Interviewer: The target is a cadherin domain of human Protocadherin-16: PAPEDTVLLPPNTAPGTPIYTLRALDPDSGVNSRVTFTLLAGGGGAFTVDPTTGHVRLMRPLGPSGGPAHELELEARDGGSPPRTSHFRLRVVVQDVGTRGLAPRF

The starting minibinder is: SYGRLERTIFPFFDKKKGKWNAYVIEVNVDAPEPIYMLRDFSTGEVLGLSKSFEEAYEKVKKLLAQ

This is the structural model for those sequences.
Amino acid sequence: PAPEDTVLLPPNTAPGTPIYTLRALDPDSGVNSRVTFTLLAGGGGAFTVDPTTGHVRLMRPLGPSGGPAHELELEARDGGSPPRTSHFRLRVVVQDVGTRGLAPRF
Amino acid sequence: SYGRLERTIFPFFDKKKGKWNAYVIEVNVDAPEPIYMLRDFSTGEVLGLSKSFEEAYEKVKKLLAQ
């Protein structure tokens, strides 16, 4: 499987904040298909995904920085014949992003 | 062959739309010469490219100060 993507959020990120957009299935499929996005697991109800746009948003305040990462499992399913699915893993970490901005130079 | 993306989220409230949006600094952490892409989350618009997180973050700070 592909490596998982990581999202870094500051402490006290407001509910309603968009944090990620899922990508649709392989564009070579090109067929008249509707993609539906679903949050399969993880996050304990703190996250939602818009089934049409793939936008992932925070729904509840997260804990302070330094806690365990939130591991989300998401699915994109097309309306093809037969239907194809893609699975996504998203790791969400609460971190003081100001400290991140002071990281060593490249 | 696939790279991992790391995204850093800088929330702001969009007063005209009455909802939260974000600026996003995105980088493929597995790339040998990483490029930091600054985007507006809602529109997907690329607002700038940078060779370091620090450079991109300075742009974010300017955007948030407006």
């Amino acid at each position: 499987p592909a490596p998982e993507d990581t999202v870094l959020l500051p402490p006290n990120t407001a509910p309603g904040t968009p944090i990620y957009t899922l990508r649709a299935l392989d564009p070579d499929s090109g067929v008249n298909s509707r993609v539906t996005f679903t949050l399969l697991a993880g996050g304990g109800g703190a996250f939602t995904v818009d089934p049409t746009t793939g936008h992932v948003r925070l729904m509840r305040p997260l804990g302070p920085s330094g806690g365990p990462a939130h591991e989300l499992e998401l699915e994109a399913r097309d309306g093809g014949s037969p239907p194809r699915t893609s699975h996504f893993r998203l790791r969400v970490v609460v971190q003081d992003v100001g400290t991140r901005g002071l990281a060593p130079r490249f | 062959s696939y790279g991992r993306l790391e995204r850093t989220i800088f929330p702001f409230f969009d007063k005209k739309k009455g909802k939260w949006n974000a600026y996003v600094i995105e980088v493929n952490v597995d790339a040998p010469e990483p490029i930091y892409m600054l985007r507006d989350f809602s529109t997907g618009e690329v607002l700038g490219l940078s060779k370091s997180f620090e450079e991109a973050y300075e742009k974010v700070k300017k955007l948030l100060a407006q």

Designer: Every structure and binding effect discussed here is a computed prediction, not a measurement.

Interviewer: In the binder's first strand, Leu5 rests on target Asp5, and Thr8 on target Leu8 and Val97. What does Leu5Lys/Thr8Ile do to predicted affinity?

Designer: Raises it, so this becomes the working design. Lys5 keeps the backbone hydrogen bonds to target Asp5 and Thr6, and Ile8 lies against target Leu8. Isoleucine may suit that greasy neighbor, though neither mutation is isolated.

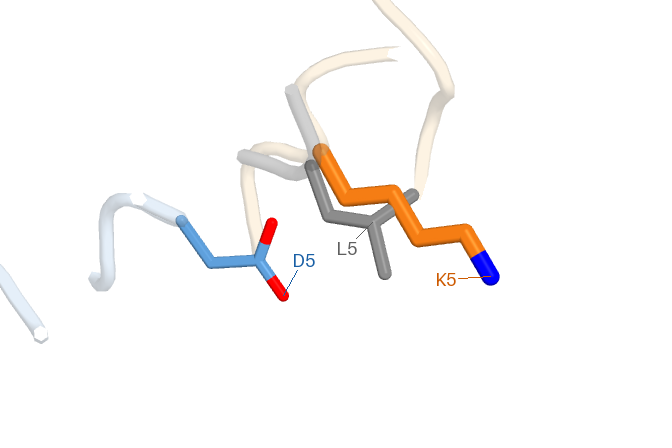
Leu5Lys beside target Asp5, with the old side chain gray, the new one orange and target residues blue. The close-ups each come from a single predicted structure, whose polar contacts are dashed; a bond that most other predictions lack is treated as absent in the text.

Interviewer: Binder Arg4 grazes target Glu4 and Asp5, while Ile8 meets target Leu8. True or false: Arg4Leu/Ile8Met strengthens binding.

Designer: False; predicted binding gets far weaker. No reliable bound arrangement emerges, so contacts cannot say why.

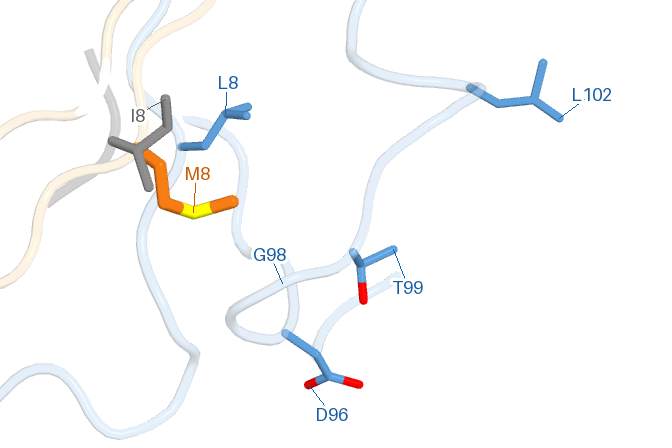
Ile8Met with target Leu8, Asp96 and Leu102.

Interviewer: Binder Lys5 bonds through its backbone, and loop residue Phe41 covers target Pro18, Ile19, Tyr20 and His55. Is Lys5Asn/Phe41Ile a gain or a loss?

Designer: A large predicted loss, with no dependable placement. Isoleucine may cover that patch poorly, and asparagine tends to disfavor strands.

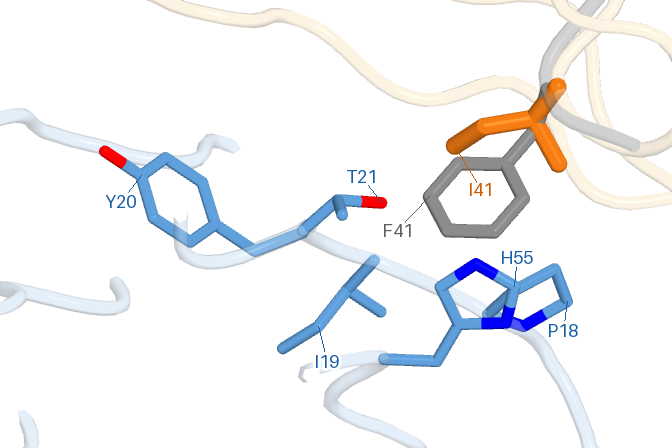
Phe41Ile, overlaid on the earlier pose, near target Pro18, Tyr20 and His55.

Interviewer: Binder Arg7 forms a salt bridge with target Asp5 and touches Val7 and Tyr20. Does Arg7Met/Ile8Met hold the target more firmly than the working design?

Designer: No, about as firmly in the prediction, so it is not kept. The binder sits differently: Met7 has no lasting contact, and Met8 trades target Leu8 for Phe106. The new placement may offset the losses.

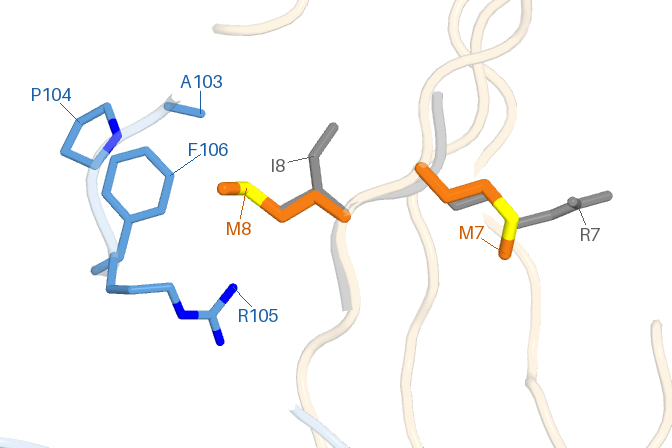
Arg7Met/Ile8Met near target Pro104 and Phe106, with the old binder overlaid on the new pose.

Interviewer: In the binder's loops, Tyr2 brushes target Pro3 and Gly44 has no regular partner. Estimate whether Tyr2Glu/Gly44Asp improves, impairs or maintains binding.

Designer: It is expected to improve it, and both mutations carry forward. Glu2 makes no stable contact, while Asp44 forms a salt bridge with target Arg23. That pairing may contribute, but so may Glu2.

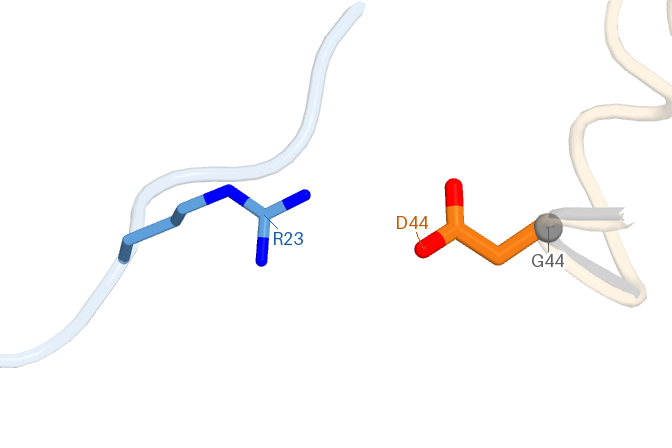
Gly44Asp beside target Arg23.

Interviewer: Binder Glu6 touches target Phe106, and second-strand Lys19 sits near target Arg57. Tell me plainly whether Glu6Arg/Lys19Glu helps or harms.

Designer: It helps predicted binding and joins the working design. Arg6 contacts target Thr6 as well as Phe106, and Glu19 has no fixed partner. Added packing or relief of repulsion between positive charges could explain it.

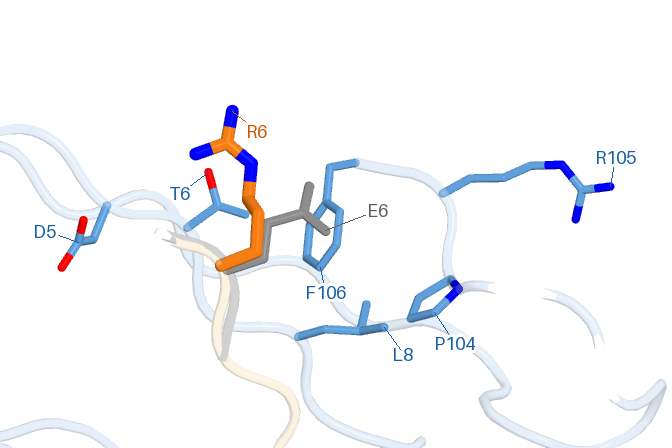
Glu6Arg with target Thr6, Leu8 and Phe106.

Interviewer: Binder Asn21 skims target Thr17 and Pro18, and Asp44 pairs with target Arg23. What does Asn21Lys/Asp44Gln do to affinity?

Designer: Lowers it sharply in the prediction, leaving the placement uncertain. A long, charged lysine may fit poorly there, though this round cannot separate the mutations.

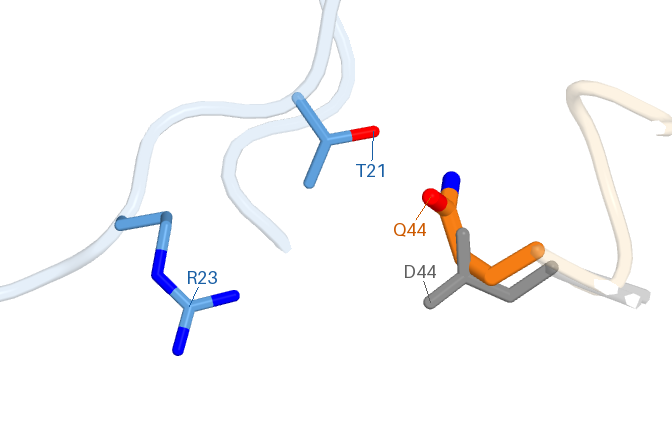
Asp44Gln near target Thr21 and Arg23.

Interviewer: Binder Phe10 leans on target Val97, and Phe41 on target Pro18, Tyr20 and His55. True or false: Phe10His/Phe41Trp strengthens binding.

Designer: False; modelled binding is much weaker. His10 lets go of target Val97. Trp41 hydrogen-bonds to target Thr21 and reaches Arg57 but leaves Tyr20. The new contacts apparently cannot replace the lost hydrophobic packing.

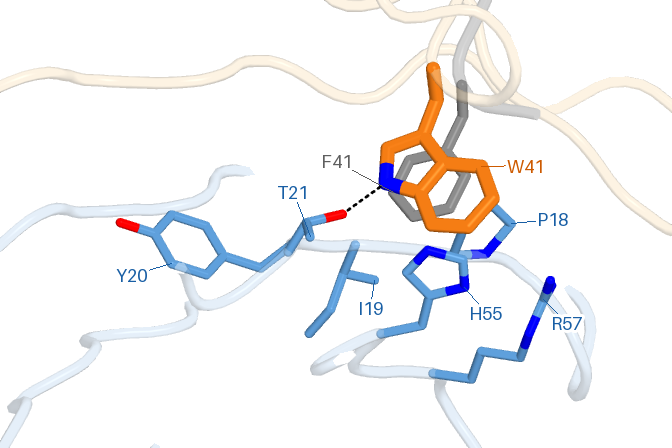
Phe41Trp among target Pro18, Tyr20, Thr21, His55 and Arg57.

Interviewer: Binder Arg7 pairs with target Asp5, and Ile9 nestles among target Val7, Leu9 and Ile19. In your view, is Arg7Lys/Ile9Leu a gain or a loss?

Designer: Seemingly a large loss in computed binding. Lys7 gives up target Asp5 and Val7, while Leu9 keeps the same partners. Isoleucine's strand-favoring shape may matter, but the contacts do not settle it.

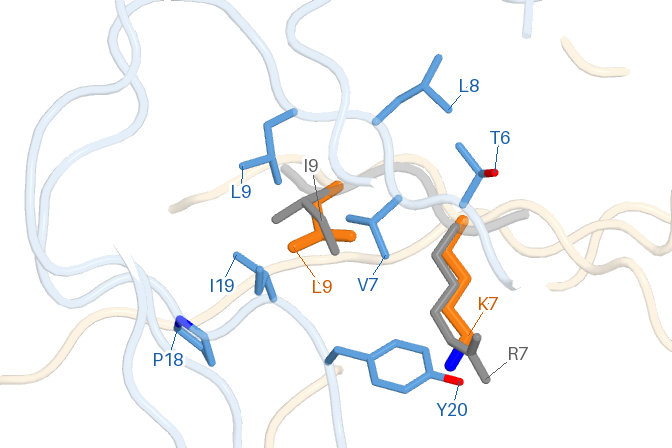
Arg7Lys/Ile9Leu with target Val7, Leu9, Ile19 and Tyr20.

Interviewer: Binder Lys5 bonds to the backbone of target Thr6, and Arg6 touches target Thr6 and Phe106. Does Lys5Leu/Arg6Asp leave the target more firmly bound?

Designer: No, less firmly, as modelled. Leu5 only grazes the target, and Asp6 retains just target Phe106. The pairing between strands probably loosens.

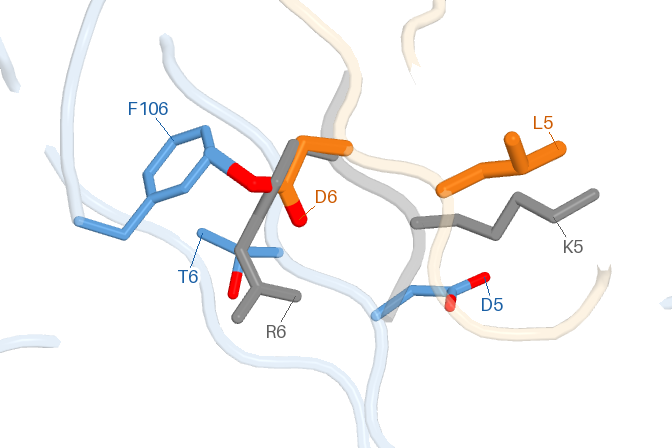
Lys5Leu/Arg6Asp near target Asp5, Thr6 and Phe106.

Interviewer: With binder Lys5 bonded to target Thr6, and Asn21 skimming target Thr17 and Pro18, estimate the effect of Lys5Glu/Asn21Leu.

Designer: It is predicted to impair binding severely, with no credible complex. Glutamate could be repelled by target Glu4 and Asp5, or binder position 21 may need its small polar residue.

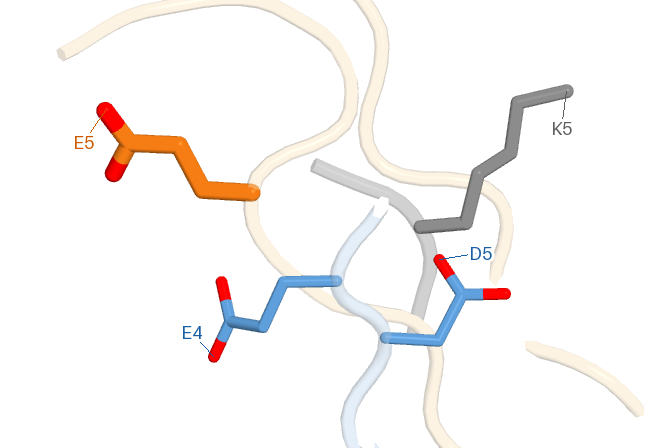
Lys5Glu, overlaid on the earlier pose, near target Glu4 and Asp5.

Interviewer: Arg39, in the binder's third strand, has no sustained target contact. Does Arg39Glu help or harm?

Designer: It helps computed binding and is kept. Glu39 finds no partner either, while binder Arg7 swaps its salt bridge with target Asp5 for a hydrogen bond to the backbone of target Ile19. The benefit looks indirect, perhaps electrostatic.

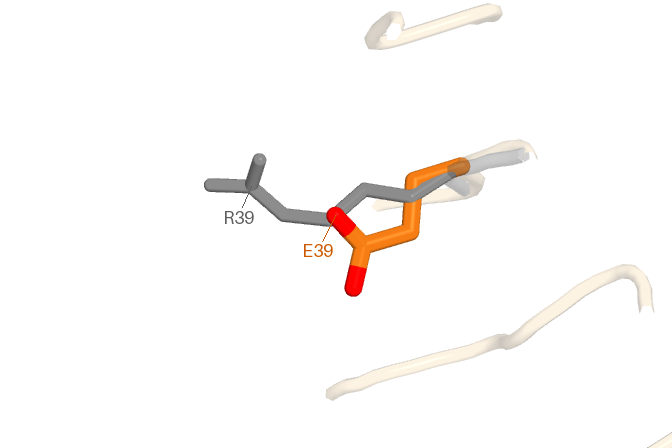
Arg39Glu, with no target residue close enough to draw.

Interviewer: Binder loop residue Pro34 lacks a consistent contact, and Asp44 pairs with target Arg23. What does Pro34Glu/Asp44Gln do to affinity?

Designer: Leaves predicted affinity about unchanged, so the working design stays. Glu34 engages nothing, and Gln44 merely brushes target Thr21. The salt bridge seems dispensable, which casts suspicion on Asn21Lys in the earlier pair.

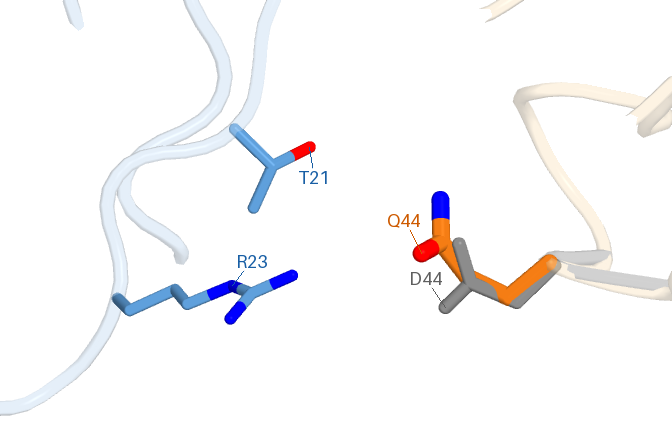
Asp44Gln beside target Thr21 and Arg23.

Interviewer: Binder Lys5 contacts target Asp5 and Thr6, and Phe41 covers target Pro18, Tyr20 and His55. True or false: Lys5Tyr/Phe41Trp strengthens binding.

Designer: False; it is expected to weaken. Tyr5 loses target Asp5, and Trp41 again exchanges target Tyr20 for Thr21. Phenylalanine probably fits better, though tryptophan never appears alone.

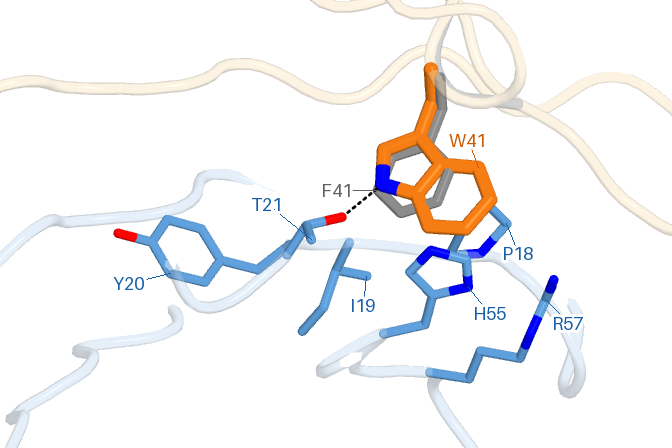
Phe41Trp with target Pro18, Tyr20, Thr21 and His55.

Interviewer: Binder Arg7 contacts target Val7, Ile19 and Tyr20, while the binder's loop residue Pro32 has no stable partner. Does Arg7Trp/Pro32Trp bind more firmly?

Designer: No, about as firmly by prediction, and it is set aside. Trp7 keeps the backbone bonds and spreads over those residues plus target Thr21; Trp32 stays unengaged. Broader packing may compensate for arginine's lost hydrogen bond.

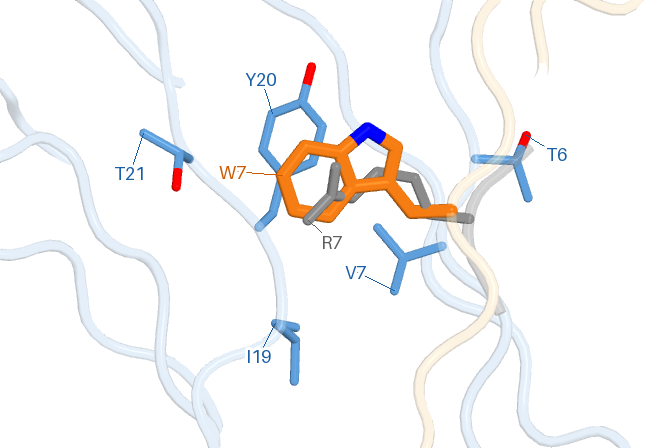
Arg7Trp near target Val7, Ile19, Tyr20 and Thr21.

Interviewer: Binder Pro11 sits against target Pro10, Thr13 and Thr17, while the binder's Pro34 has no partner. Is Pro11Leu/Pro34Trp a gain or a loss?

Designer: A heavy predicted loss, without a trustworthy bound structure. Pro11's compact ring may be needed, or either proline may support the binder's fold.

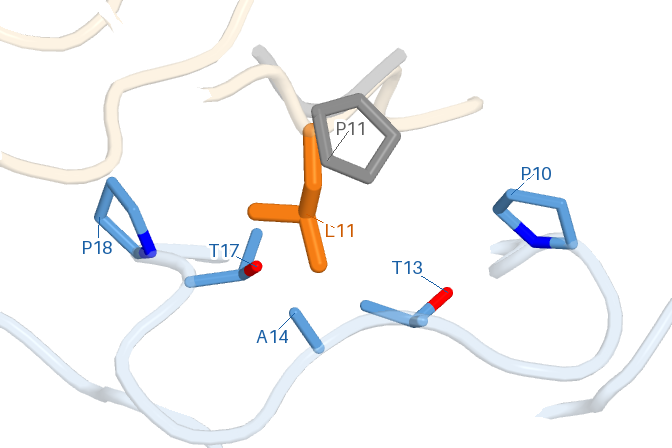
Pro11Leu, overlaid on the earlier pose, near target Pro10, Thr13 and Thr17.

Interviewer: Binder Arg4 grazes target Pro3, Glu4 and Asp5, and second-strand Ala22 grazes target Thr17 and Pro18. Estimate what Arg4Glu/Ala22Glu does.

Designer: It likely impairs binding greatly, and the predicted placement is unreliable. Glu4 of the binder might repel the target's nearby acids, or Glu22 might not fit alanine's space.

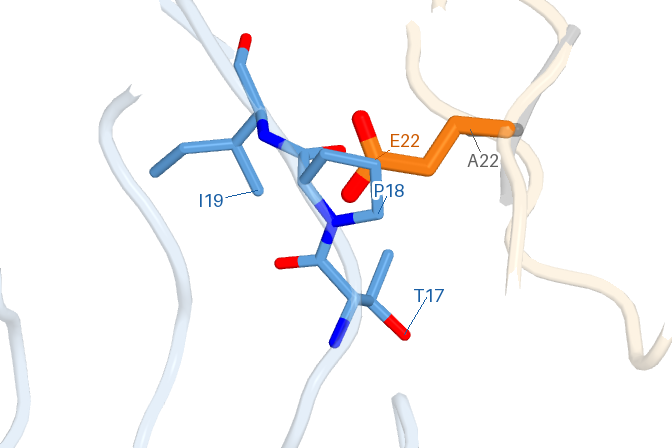
Ala22Glu, overlaid on the earlier pose, near target Thr17, Pro18 and Ile19.

Interviewer: Which design comes out best?

Designer: The one carrying Tyr2Glu/Leu5Lys/Glu6Arg/Thr8Ile/Lys19Glu/Arg39Glu/Gly44Asp, with a confidently modelled interface and far better predicted binding than the start: SEGRKRRIIFPFFDKKKGEWNAYVIEVNVDAPEPIYMLEDFSTDEVLGLSKSFEEAYEKVKKLLAQ

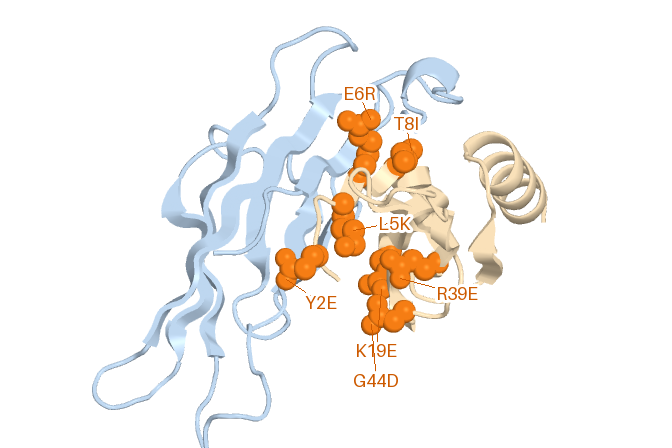
The final complex, with the target pale blue, the binder pale orange and side chains that differ from the start as orange spheres.

Interviewer: What does this target want from a binder?

Designer: The predictions favor a strand whose positions 5, 7 and 9 pair with the backbone of target Thr6 and Leu8. Along it, they favor lysine at 5, arginine at 6, a large side chain such as arginine or tryptophan at 7, isoleucines at 8 and 9, phenylalanine at 10 and proline at 11. Around that strand, binder Trp20 covers target Ala14 and Gly16, Phe41 covers target Pro18, Tyr20 and His55, and Tyr57 meets target Val97 and Gly98. Glutamate is favored at binder position 39, and possibly 2 and 19, while the Asp44 salt bridge looks optional.

The cautions all come from paired mutations, so they are tentative. In the binder, the predictions disfavor acids at 4 through 6, replacing Arg4, Pro11 or Phe41, larger residues at 21 and 22, and even the conservative-looking Arg7Lys/Ile9Leu.